The target is a PbsX family transcriptional regulator from Cupriavidus, or possibly one domain of it: MGFASALPMTLRENFGGALRTVRRFRKAPQEALDVVSSRTYVSSLERGLKSPTLDKIDSLAEALNVHPLTLVALTYLRSRTRSEQRAILEKVRSQLEELSKFEKKQRTEP

The starting binder is an antibody Fv: VH: QVQLQESGPGLVKPSQTLSLTCSFSGFSLSLSGPAAGWIRQPSGKGLEWLAHIGYYFIKRYNPSLKSRLTISKDTSKNQVSLKITSVTAADTAVYFCAHFNHPFFAYQYWGQGTLVTVSS VL: DIQMTQSTSSLSASVGDRVTITCRASQSIGRSLNWYQQKPGKAVKLLIYYASNLQSGVPSRFSGSGSGTDYTLTISSLQQEDFATYFCQQNSLFSWTFGQGTKLEIK

Modelled complex:
């Protein structure tokens, strides 16, 4: 444990902030998500009290008309500087390219 | 491969309700079922988007027609349906269903269309 | 509701020409813009999604560009099979709309 003047936000807290940000971007009140989740559950997510499943992330993203990766990415990026955000996204892009090449080689090797 | 087939009545009398069904084949059933929309085209005219139902049943409607439209999905039958109430001659068109590729937000696969004529 | 305008309803061109079709949104749509091709007797075909991404199986002579309110579809060297009607479509909000179409005809 290193020295810190303030504790970092938990992953659940960052997801809650990301969800709230996207919801406000779309000008949607919490109850606009009722088709996929109760207002109480959405409030719990935004307060960092619950962790969503992959299926829940997907359904919330559909309701807010954003790509589900936007919600996940914002969860990890919102606590970072712009420079750090760029570095993280470049790392993800590079790793996906490597994985794509790896999978392609496996399909073509005897 | 993904295939879509529209089914409709062919001929409908004015003031009646037009019912359309889109059947999906060529992919595995999912818990959410298909995401799809309905688009129509009167003879010699452009495409008019009517309605959409998402994987998670989120519905979107053309605002100028919303009071007359009902979109629904039956995941067990892998079907999406559209009802249009109080039809007039202006509803005569070829009706297309199209598969919406969540999360890419585009109508990737289209049916061939079914002609519906509204006539006395 | 967001209106999509394709200012040219019909365009004549020859095989080999570079063709540009335009589409304007009544407000910014954040690149949530798709292009479709329609030929008589054929299923409608998705060409371009999210303004500039080429759909699998679509020839590389097709490209899309734009942001905000102004978008274009370009065919770099027109082929005989490209004579069709082209529609733009926005899906940035909760009510989606098509442009009225641009018919590309043989000159």

The site centres on target residues D58, S59, E62 and A63 in a helix and N65 to H67 in the following loop, with V35 and V36 alongside. The antibody's heavy chain (HC) meets the helix with CDR-H2 and reaches both helix and loop with CDR-H3, while the light chain (LC) contacts N65 with CDR-L3. Numbering is sequential along each chain, and residues without HC or LC belong to the target. Every structure and effect here comes from comparing computer predictions, not from measurement.

## Variant 1: HC Y56K and HC I58W

HC Y56 hydrogen bonds to D58, makes a backbone hydrogen bond with E62, and rests against both and S59. HC I58 nestles among V35, V36, E62 and A63. With lysine and tryptophan there, predicted affinity decreases. Neither can be placed reliably; losing the tyrosine ring or crowding the isoleucine's niche could be responsible.

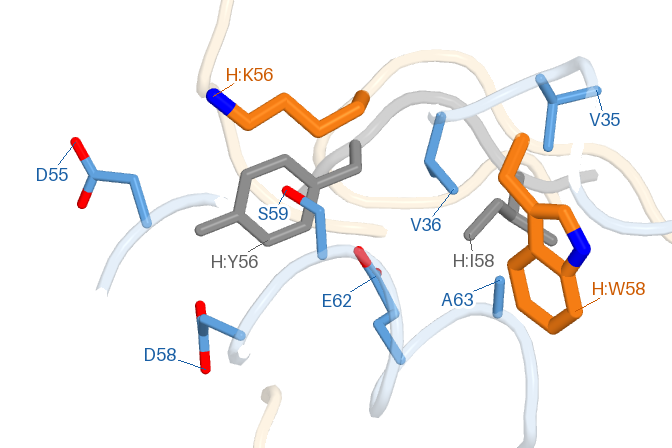
HC Y56K and HC I58W near D58, E62 and V35, with old side chains gray, new ones orange and target residues blue. The close-ups each come from a single predicted structure, whose polar contacts are dashed; the text follows the consensus of the predictions, so the two can differ.

## Variant 2: LC N91F and LC S92G

LC N91 makes a backbone hydrogen bond with N65, and LC S92 only grazes R26 and N65. The predicted effect of mutating both is negative. The new geometry is uncertain, but a bulky ring beside a flexible glycine may reshape CDR-L3.

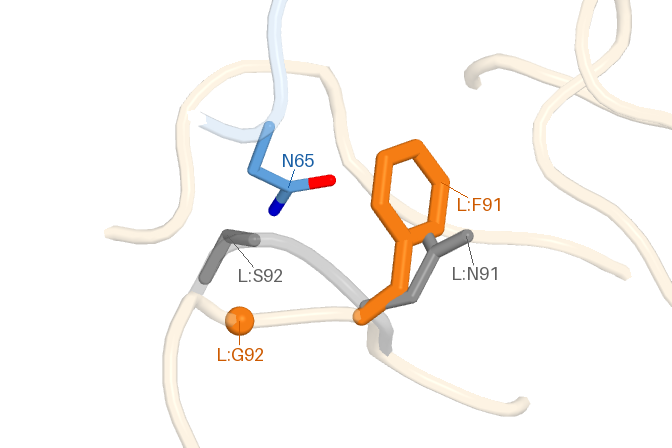
LC N91F and LC S92G near N65, overlaid on the earlier design's pose.

## Variant 3: HC Y55R

HC Y55 contributes a backbone hydrogen bond with E62. With arginine, predicted affinity is essentially unchanged, and the start remains the running best.

HC R55 trades that bond for a salt bridge with D58. Elsewhere, HC R60, HC H102 and HC F105 gain contacts with A63, P68 and E62 respectively, while HC Y56 loses its backbone bond with E62 and HC F105 leaves H67. Gains and losses may cancel.

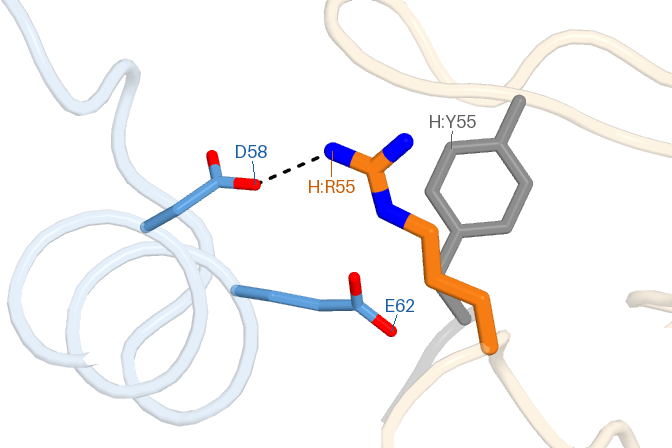
HC Y55R beside D58 and E62.

## Variant 4: HC Y56N and LC F94V

Two rings are removed: HC Y56, which lies along D58, S59 and E62, and LC F94, which brushes A63, L64 and N65. The variant is predicted to bind more weakly. No dependable pose emerges, though asparagine probably covers the helix less well than tyrosine.

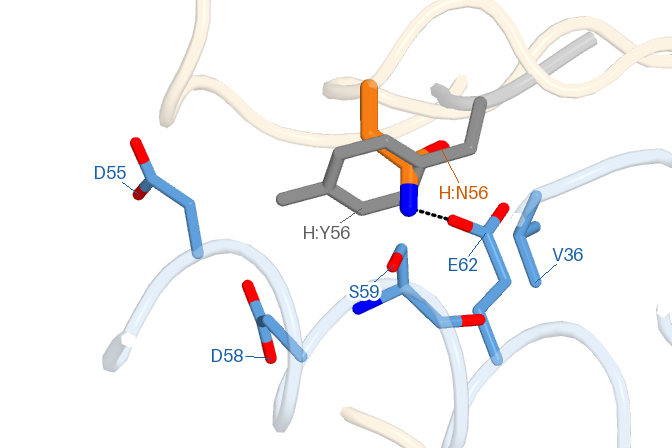
HC Y56N with D58, S59 and E62.

## Variant 5: HC I58L and LC F94Y

Leucine moves the branch point of HC I58, next to V35, V36, E62 and A63, while tyrosine adds a hydroxyl to LC F94, at the fringe of A63 to N65. Predicted affinity decreases. The new contacts are unresolved, so the cost of these conservative mutations goes unexplained.

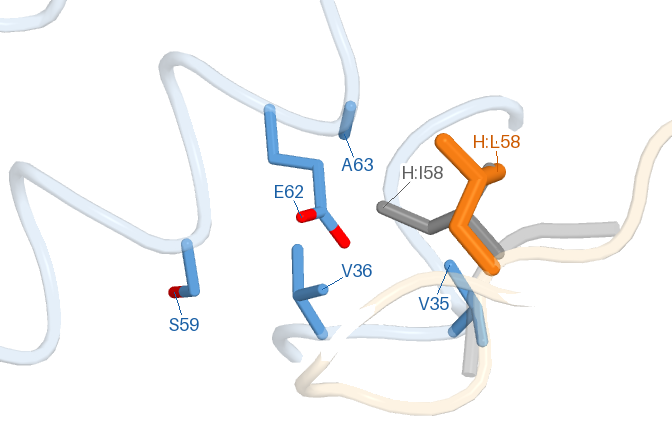
HC I58L near V35, V36 and A63, overlaid on the earlier design's pose.

## Variant 6: HC G54Y

HC G54, in only faint contact with E62, becomes tyrosine. The predicted effect is negative, and the binding mode is unclear. This single mutation suggests that CDR-H2 lacks room for a ring here, or needs glycine's backbone freedom.

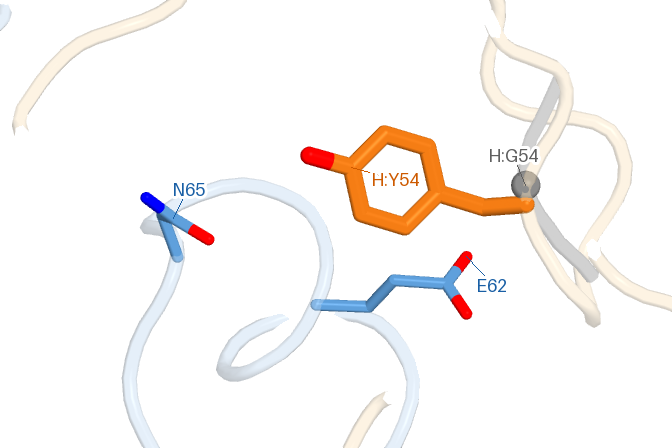
HC G54Y with E62 and N65.

## Variant 7: HC Y55G and HC H102L

HC Y55 has its backbone bond with E62, and HC H102 hydrogen bonds to D58. With glycine and leucine, the antibody is predicted to bind more weakly. Their placement is uncertain, but leucine's side chain cannot hydrogen bond, and glycine may loosen CDR-H2.

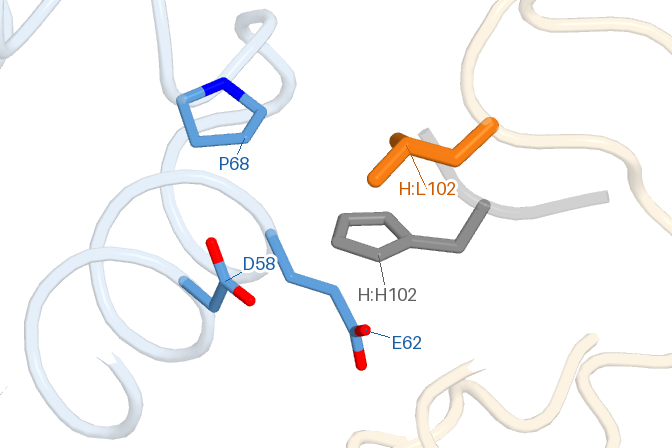
HC H102L with D58, E62 and P68.

## Variant 8: HC R60L and HC F105V

HC R60 hydrogen bonds to the backbone of E62, while HC F105 leans on V66 and H67. Predicted affinity decreases when both become smaller aliphatic residues. No trustworthy pose results; the cause could be a missing hydrogen bond donor, reduced coverage of the target loop, or both.

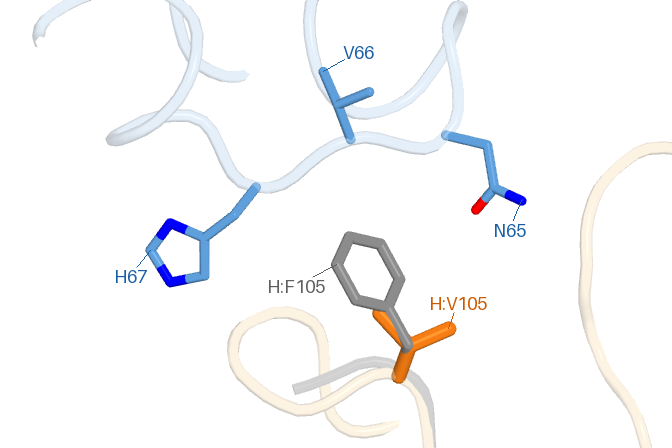
HC F105V near N65, V66 and H67, overlaid on the earlier design's pose.

## Variant 9: HC G54L and HC Y55E

Both original residues meet E62, HC G54 lightly and HC Y55 through a backbone bond. The predicted effect is negative, with no settled geometry. Leucine may pose the same problem as tyrosine in variant 6, and glutamate may be repelled by D58 and E62.

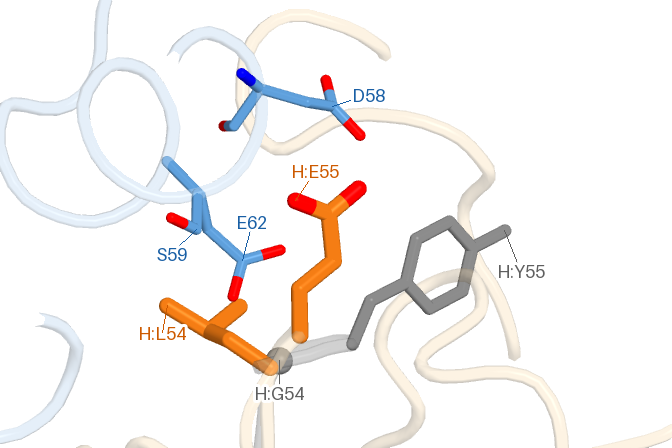
HC G54L and HC Y55E near D58, S59 and E62, overlaid on the earlier design's pose.

## Variant 10: HC I58V and HC Q108D

HC I58, against V35, V36, E62 and A63, shrinks by one carbon, and HC Q108, which has no consistent target contact, becomes acidic. Predicted affinity increases, and both mutations enter the running best.

HC V58 keeps V35, E62 and A63 but gives up V36, while HC D108 still has no lasting contact. Valine may fit more comfortably, or aspartate may act indirectly on CDR-H3. The contacts do not settle which.

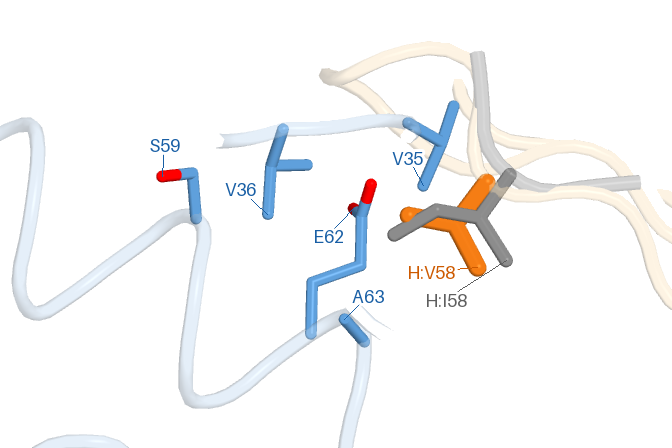
HC I58V among V35, V36, E62 and A63.

## Variant 11: HC Y55F and HC R60K

In the running best, HC Y55 makes its backbone bond with E62, and HC R60 bonds to that residue's backbone while resting on N65. With phenylalanine and lysine, predicted affinity decreases sharply. The complex cannot be modelled with confidence. Lysine may not reproduce arginine's reach and flat hydrogen bonding group, although the lost tyrosine hydroxyl could also matter.

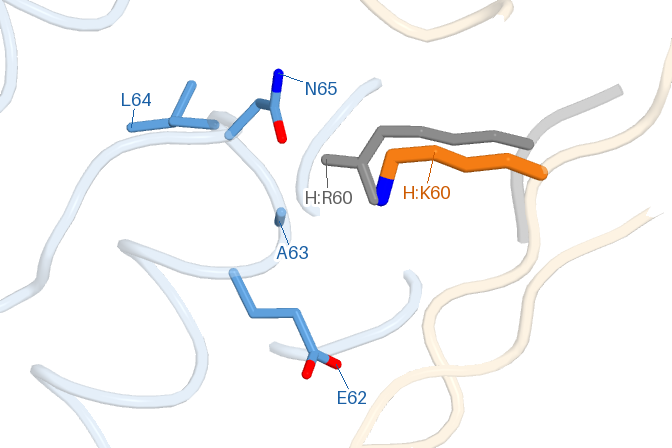
HC R60K with E62, A63, L64 and N65.

## Variant 12: LC L93G

LC L93, which makes a backbone hydrogen bond with N65, loses its side chain. This variant is predicted to bind more tightly and becomes the running best.

LC G93 keeps the bond. Meanwhile HC V58 gains a backbone hydrogen bond with E62, and HC R60 no longer rests on N65. The leucine side chain appears dispensable, and removing it may let the interface settle better.

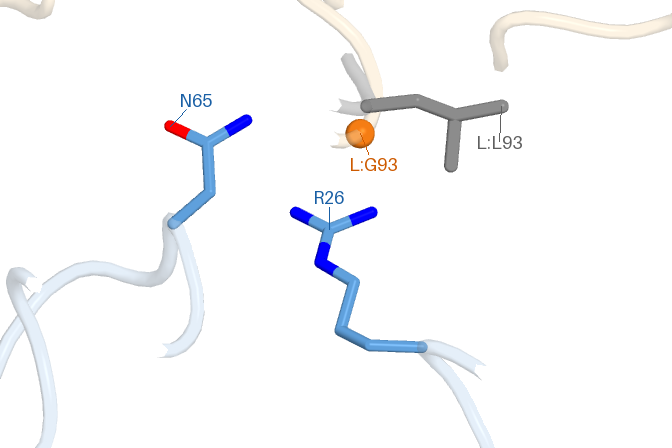
LC L93G with R26 and N65.

## Variant 13: HC Y56R and LC N91R

Arginine replaces both HC Y56, which spans D58, S59 and E62, and LC N91, with its backbone bond to N65. The predicted effect is strongly negative, and neither arginine has a reliable position. Positive charge may be no substitute for a ring on this acidic helix, or the LC arginine may disrupt CDR-L3.

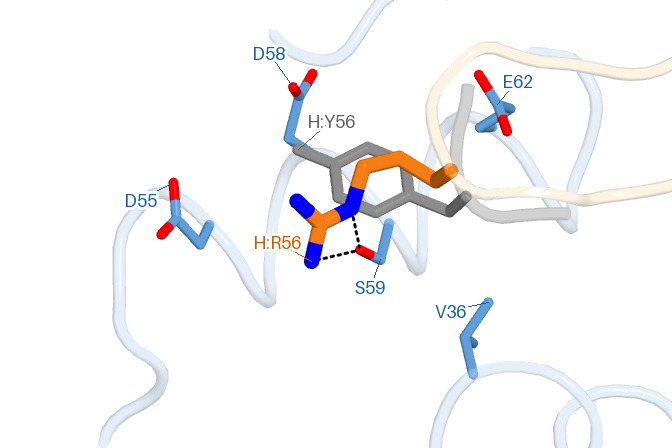
HC Y56R with D55, D58, S59 and E62.

## Variant 14: HC G54Y and HC Y56E

HC G54, which skims E62, gains a ring, while HC Y56 gives up the ring it lays on D58, S59 and E62. The variant is predicted to bind far more weakly. Its pose is uncertain, but it repeats the unfavorable mutation of variant 6 and probably adds charge repulsion.

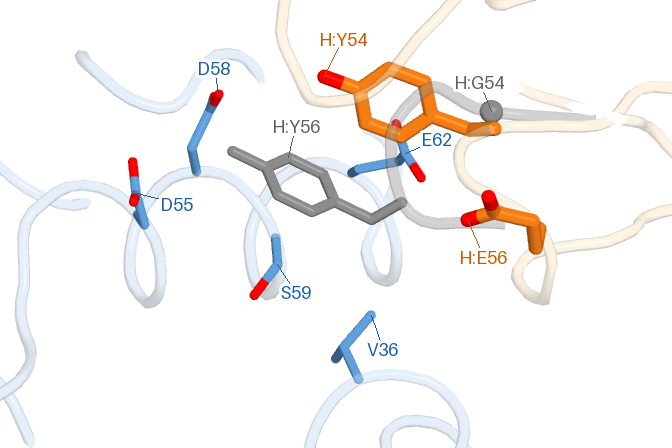
HC G54Y and HC Y56E near D58, S59 and E62, overlaid on the earlier design's pose.

## Variant 15: HC Y55R and HC P103L

HC Y55 holds its backbone bond with E62, and HC P103 by now only brushes H67. With arginine and leucine, predicted affinity increases, and both are kept.

HC R55 forms a salt bridge with D58, this time retaining the backbone bond. HC L103 stays marginal to H67, HC R60 regains N65, and HC H102 loses contact with P68. The salt bridge is a plausible contributor, but HC Y55R alone is neutral in variant 3, so the leucine or the intervening mutations may matter too.

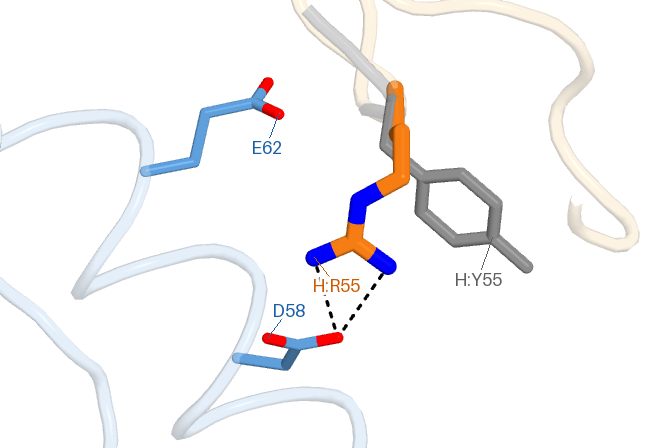
HC Y55R alongside D58 and E62.

## What the predictions favor

Variant 15 is the overall best, carrying HC Y55R, HC I58V, HC P103L, HC Q108D and LC L93G: VH: QVQLQESGPGLVKPSQTLSLTCSFSGFSLSLSGPAAGWIRQPSGKGLEWLAHIGRYFVKRYNPSLKSRLTISKDTSKNQVSLKITSVTAADTAVYFCAHFNHLFFAYDYWGQGTLVTVSS VL: DIQMTQSTSSLSASVGDRVTITCRASQSIGRSLNWYQQKPGKAVKLLIYYASNLQSGVPSRFSGSGSGTDYTLTISSLQQEDFATYFCQQNSGFSWTFGQGTKLEIK

It is predicted to bind far more tightly than the start, with moderate confidence in the modelled interface.

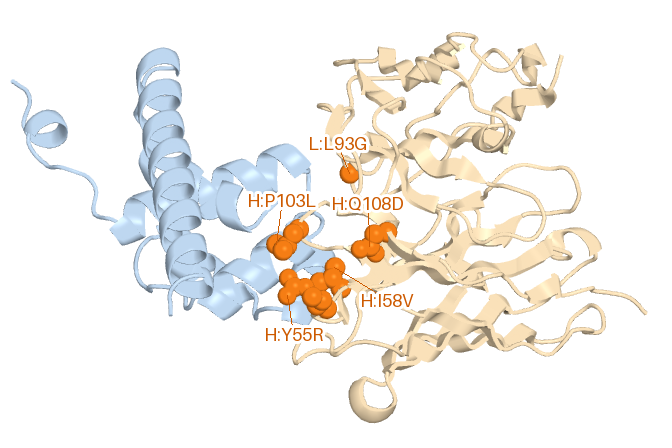
The whole final complex, with the target pale blue, the binder pale orange and side chains that differ from the start as orange spheres.

Against the acidic helix, the predictions favor tyrosine at HC 56, which combines a broad ring with a hydrogen bond to D58. Arginines at HC 55 and HC 60 engage D58 and the E62 backbone, and a compact valine at HC 58 fits against E62 and A63.

Around the target loop, the favored design uses rings and backbone bonds. HC F105 covers N65 to H67, and LC F94 lies against R26, A28, L64 and N65. LC N91, LC S92 and LC G93 all make backbone hydrogen bonds with N65, with glycine preferred to leucine at LC 93.

The predictions disfavor bulk at HC 54. Less certainly, because these mutations come in pairs, they also argue against acidic residues facing D58 and E62, leucine or tryptophan at HC 58, large side chains at LC 91, and replacing HC Y56, HC R60 or either of those phenylalanines.